Target, nitrate reductase from Tardiphaga robiniae: MKPNLFLSPRRTKSGYREAVAWIKAETRSALRLDDDTTVSVSELSCSDPGCPDVETVIAVFRPDRKPQISRVHKTITEVTSTDLSNAIDALRFPAPD

Starting nanobody (VHH): DVQLVESGGGLVQAGGSLGLSCAASGTIRPLDIMGWYRQAPGKQREMVATSTSLFPPNYADSAKGRFTISRDNAKNTVYLQMNSLKPEDTAVYYCNYDKLLSSGSYRSYWGQGTQVTVSS

The site comprised a strand surface, including target L44, V57, A59, F61, I69 and R71, and the adjoining D64–P67 loop. The binder's CDR1 and CDR2 covered the hydrophobic strand residues, its framework met the loop, and CDR3 reached target K66 and R71. Numbering is sequential along each chain and follows no antibody scheme. All structures and outcomes below were computed, and none was checked by experiment.

## Trial 1

L101F/R107S, in CDR3, left the prediction essentially unchanged. Phenylalanine at 101 only grazed target R71, as leucine had, and neither side chain at 107 made a lasting contact. The starting design remained the parent sequence.

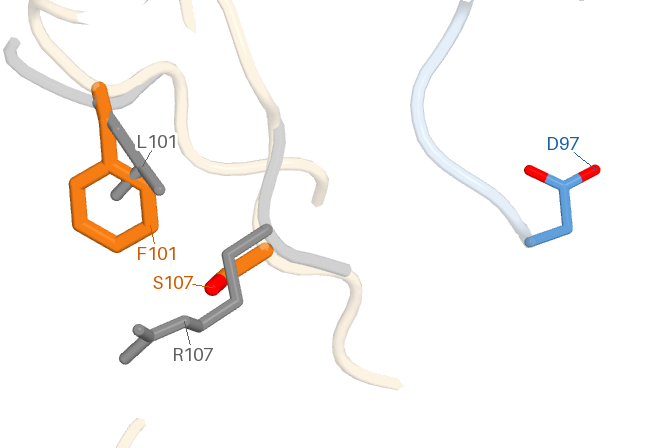
L101F/R107S near target D97, with old side chains in gray, new ones in orange and target residues in blue. Each close-up shows one of several predicted models, with close polar atoms joined by dashes; the text follows the consensus of the predictions, so the two can differ.

## Trial 2

L54N/F55M, in CDR2, gave a large predicted loss and was discarded. Binder L54 had rested on target S42 and V57, while F55 spanned S40, S42, V57, A59 and F61. The variant could not be placed reliably. A polar amide and a flexible methionine were probably poor replacements for a leucine and an aromatic ring on this largely hydrophobic surface.

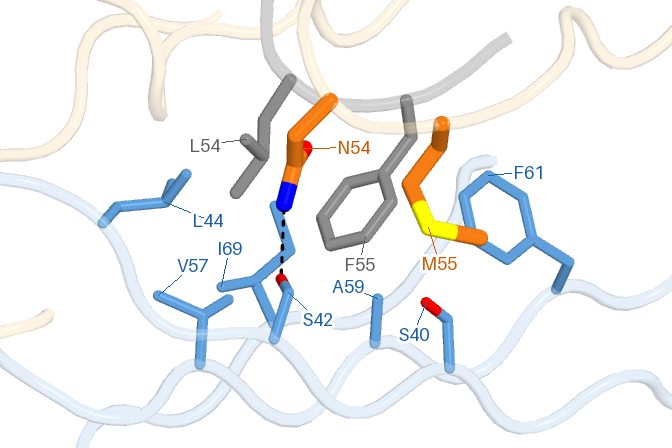
L54N/F55M with target S40, S42, L44, V57, A59, F61 and I69.

## Trial 3

The calculation disfavored G104V/Y106L, and the parent sequence was kept. In CDR3, V104 reached target A90, where glycine had made no stable contact, but L106 gave up the tyrosine's light touch on target I69 and D97. These small changes did not clearly explain the loss.

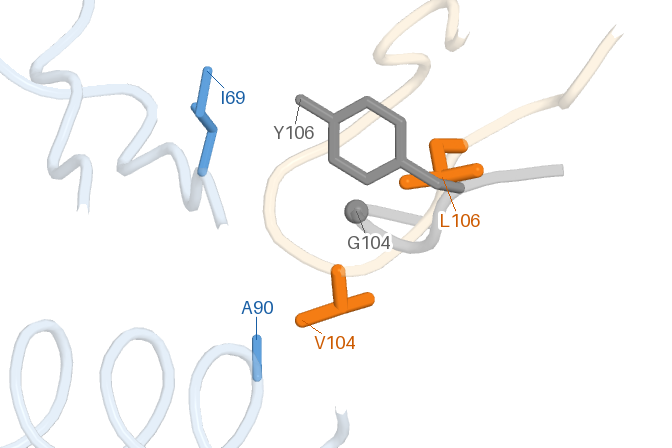
G104V/Y106L with target I69 and A90.

## Trial 4

P56F/Y106W produced a predicted loss and was not retained. Binder P56 in CDR2 had only brushed target F61, and Y106 lay at the edge of I69 and D97. The variant's binding position was uncertain, so its contacts could not be interpreted. Removing proline may have loosened the turn next to binder F55.

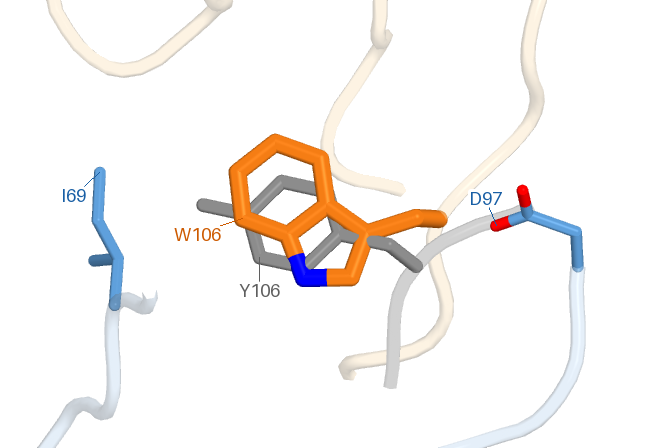
Y106W with target I69 and D97.

## Trial 5

L31V/I33A, in CDR1, was strongly disfavored by the calculation and was dropped. Binder L31 had lain against target L44, V57 and R71, and I33 against P67 and I69. With both shortened, no dependable complex emerged. Lost hydrophobic packing was a plausible cause, but it could not be assigned to either position.

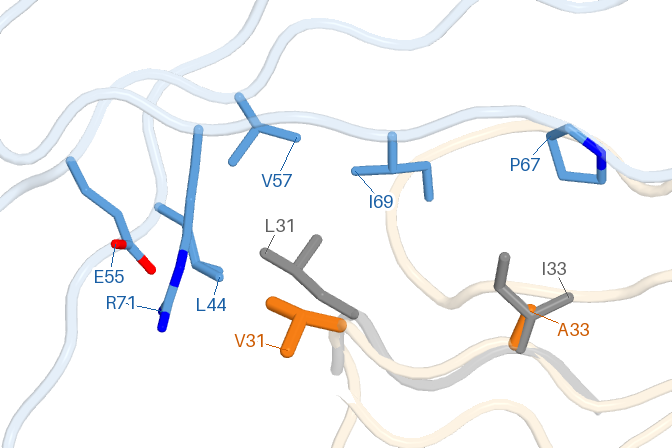
L31V/I33A, laid onto the earlier design's pose, with target L44, E55, V57, P67, I69 and R71.

## Trial 6

A predicted loss followed I33L/Y106W, leaving the parent sequence in place. Leucine at 33 kept target P67 but exchanged I69 for K66. W106 settled against I69, and binder T50 lost its contact with K66. Leucine and isoleucine differ only in branching, so side-chain shape at 33 may have mattered, although the tryptophan could also have been responsible.

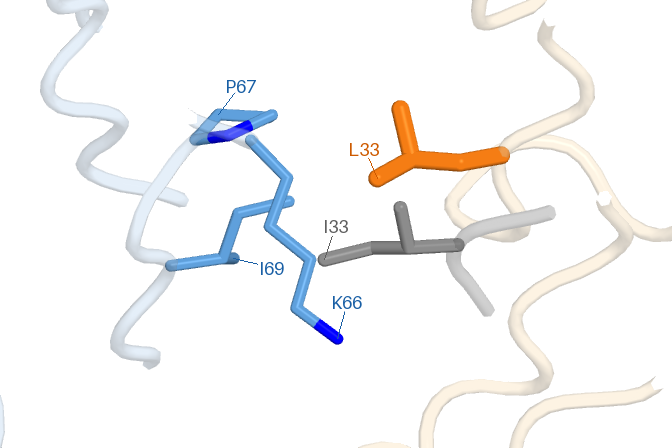
I33L with target K66, P67 and I69.

## Trial 7

T52I/L100Y gave a predicted gain and became the parent sequence. In CDR2, threonine had scarcely reached target I69, whereas I52 nestled against F61, P67 and I69, nonpolar neighbors suited to an aliphatic side chain. In CDR3, Y100 kept leucine's packing against target R71 and added a hydrogen bond to it. Either improvement may have outweighed the loss of contact between binder I33 and target I69, and between binder T50 and target K66.

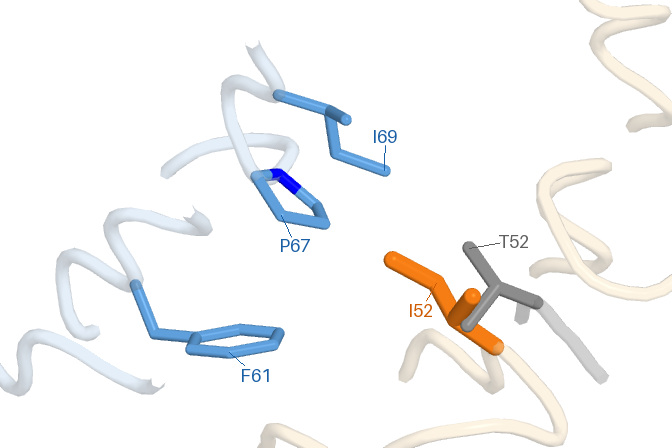
T52I with target F61, P67 and I69.

## Trial 8

I33V/Y100E was disfavored by the calculation and set aside. V33 still touched target P67, and E100 replaced the tyrosine's packing and hydrogen bond with a salt bridge to target R71. Binder N58 also lost a hydrogen bond to the target R62 backbone. The new charge pair evidently did not offset the other changes, perhaps because a carboxylate is costly to desolvate.

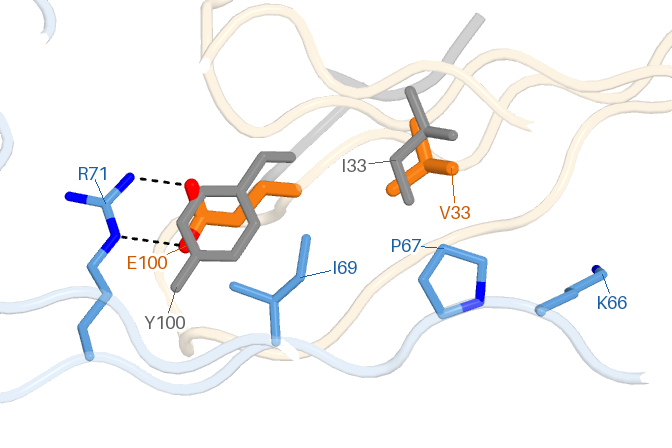
I33V/Y100E with target K66, P67, I69 and R71.

## Trial 9

I33T/Y106F also brought a predicted loss and was not kept. The smaller, more polar T33 stayed on target P67, while the faint contact of position 106 moved from target I69 to K66. Binder Y100 gained I69, but N58 again lost its bond to the target R62 backbone. Threonine may have suited the nonpolar proline ring less well than isoleucine.

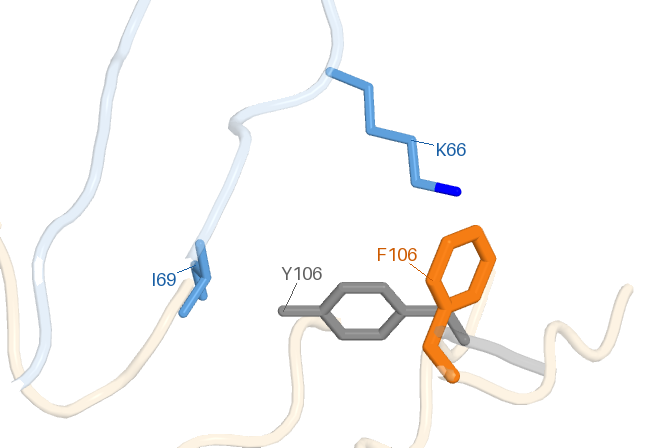
Y106F with target K66 and I69.

## Trial 10

The calculation favored L31V/S102R, and both mutations entered the parent sequence. V31 kept target V57 and R71 but gave up leucine's contacts with L44 and I69. In CDR3, R102 brushed target R71 and H73, where serine had made no lasting contact.

Elsewhere, binder N96 gained a hydrogen bond to target K66, Y100 reached I69, and R29 approached the like-charged R71. Binder I52, L54 and N58 lost contacts with target I69, S42 and R62, respectively. This mixed picture did not explain the gain, but it showed that V31 was tolerated here, with I33 intact.

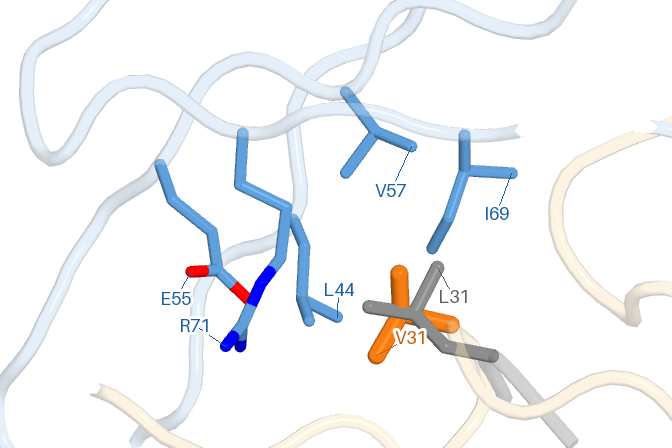
L31V with target L44, E55, V57, I69 and R71.

## Trial 11

R29G/V31L, in CDR1, resulted in a predicted loss and was not adopted. Glycine removed the positive charge near target R71 and made no stable contact, while L31 recovered L44 and I69. Binder L54 regained target S42, Y100 packed against R71, and R102 formed a salt bridge with D48. These apparent improvements did not account for the result; glycine may have made CDR1 too flexible.

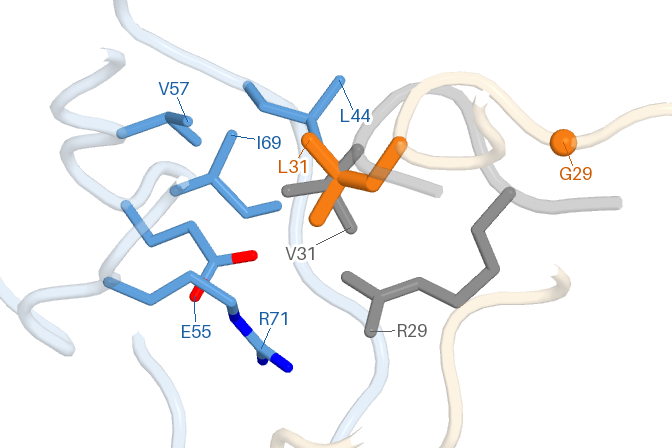
R29G/V31L with target L44, E55, V57, I69 and R71.

## Trial 12

P57N/Y100Q yielded a predicted gain and was carried into the parent sequence. Neither proline nor asparagine at CDR2 position 57 engaged the target, and Q100 lay against target I69 as tyrosine had. Binder V31 gained target L44 and D61 packed against D64, while N96 lost its hydrogen bond to K66. The benefit may have been indirect, through a slight reseating of the loops.

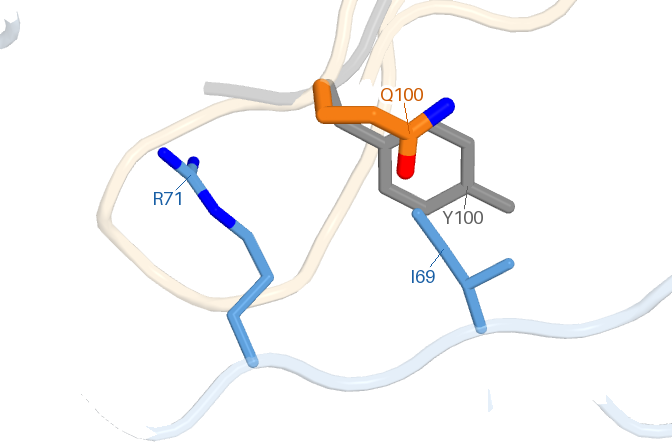
Y100Q with target I69 and R71.

## Trial 13

V31L/Q100R caused a large predicted loss, so the parent sequence stood. L31 touched target L44, V57 and R71, just as valine had. R100 left target I69 and lay against R71, bringing like charges together, a plausible source of the penalty. Binder R29 moved away from target R71 and lost a salt bridge to D48, and F55 lost V41. Added packing by binder I33 and I52 did not compensate.

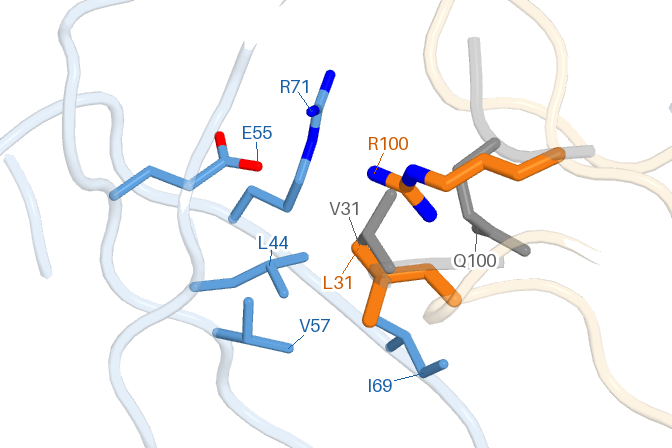
V31L/Q100R with target L44, E55, V57, I69 and R71.

## Trial 14

P30N/V31F, in CDR1, was disfavored by the calculation and was dropped. N30 kept proline's contact with target L44, but F31 shifted from L44 and V57 to C46 while retaining R71. Binder I52 and D98 gained packing on target F61 and K66, respectively, and D61 lost its packing on D64. The ring may have been too bulky for the valine's place, or the loop may have needed proline's rigidity.

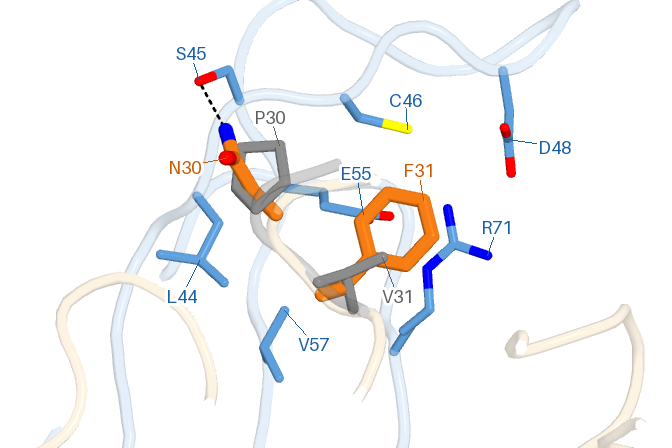
P30N/V31F with target L44, S45, C46, D48, E55, V57 and R71.

## Trial 15

A large predicted loss accompanied I52W/R107K, which was discarded. W52 left target P67 and spread over V57, A59, F61 and I69, much of it the surface used by binder F55, which lost V41. K107 only grazed target D97, where arginine had formed a salt bridge. Binder Y37 lost target K66, and T50 slid from P67 to K66. The indole may have crowded its neighbors despite its broader contact.

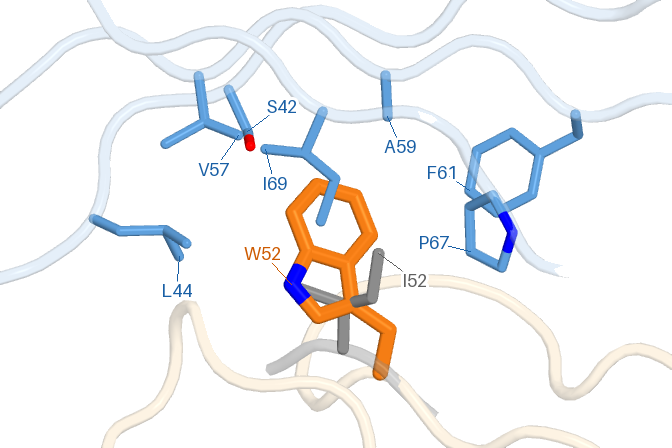
I52W with target S42, L44, V57, A59, F61, P67 and I69.

## Trial 16

N58W/R107H was about neutral in the calculation, and the parent sequence was retained. In CDR2, W58 preserved the contact with target F61 and the hydrogen bond to the R65 backbone, adding packing and a backbone hydrogen bond at R62. H107 lost the salt bridge to target D97. Binder Y106 gained a hydrogen bond to target K66, and I33 lost P67. Gains and losses may have canceled.

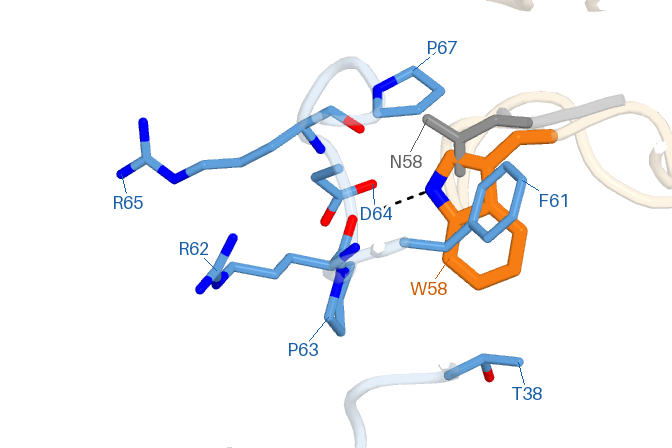
N58W with target F61, R62, P63, D64, R65 and P67.

## Trial 17

The calculation strongly disfavored R29G/N58F, and it was not kept. G29 lost the salt bridge to target D48, along with the proximity to R71. F58 packed against target F61 and R62 but lacked the hydrogen bond to the R65 backbone that both asparagine and tryptophan had made. Binder V31 and F55 lost target L44, and Q100 lost I69, although I52 and L54 gained packing. Losing either polar anchor could have contributed.

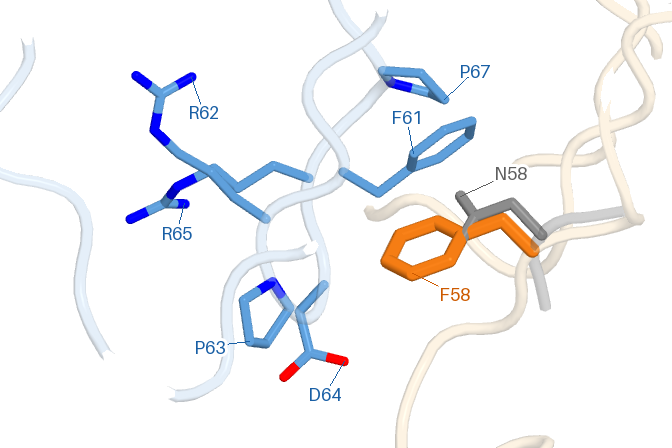
N58F with target F61, R62, P63, D64, R65 and P67.

## Final design and target preferences

The best design came from trial 12 and differed from the start by L31V/T52I/P57N/L100Q/S102R. It showed a large predicted gain over the starting nanobody, with a confidently modeled interface.

Final sequence: DVQLVESGGGLVQAGGSLGLSCAASGTIRPVDIMGWYRQAPGKQREMVATSISLFPNNYADSAKGRFTISRDNAKNTVYLQMNSLKPEDTAVYYCNYDKQLRSGSYRSYWGQGTQVTVSS

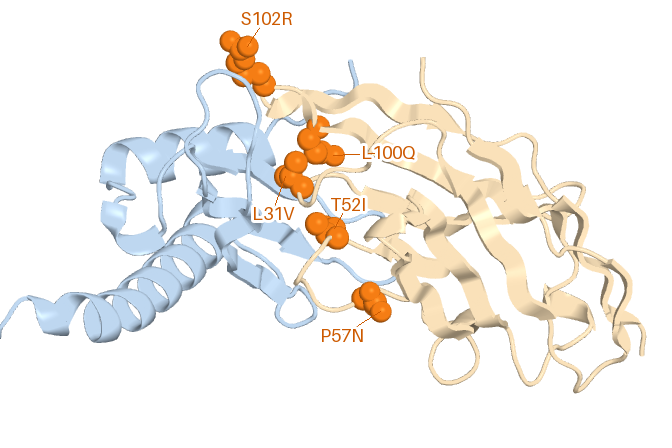
The final complex, with the target in pale blue, the binder in pale orange and side chains that differ from the start as orange spheres.

Because mutations were always paired, preferences at single positions remained inferences. The predictions favored hydrophobic coverage of the target strands, centered on an aromatic binder F55 over S40–S42, L44, V57, A59 and F61. Binder P30, a compact V31 and L54 completed the packing around target L44, while isoleucines at 33 and 52 met P67.

Around this core, the favored design placed binder R29 against target D48, D98 against K66, and a hydrogen-bond donor at 58 toward the R65 backbone. Framework Y37, M47 and D61 lined the target's D64–K66 stretch. Binder Y106 and R107 met target P96 and D97, although R107 could be replaced in some combinations. Position 100, near target I69 and R71, did best with an uncharged polar residue such as glutamine or tyrosine.

The predictions argued against either charge at binder position 100, glycine at 29, large aromatics at 31 or 52, and replacing I33 or the L54/F55 pair. Broader contact or an added salt bridge did not by itself signal a predicted gain.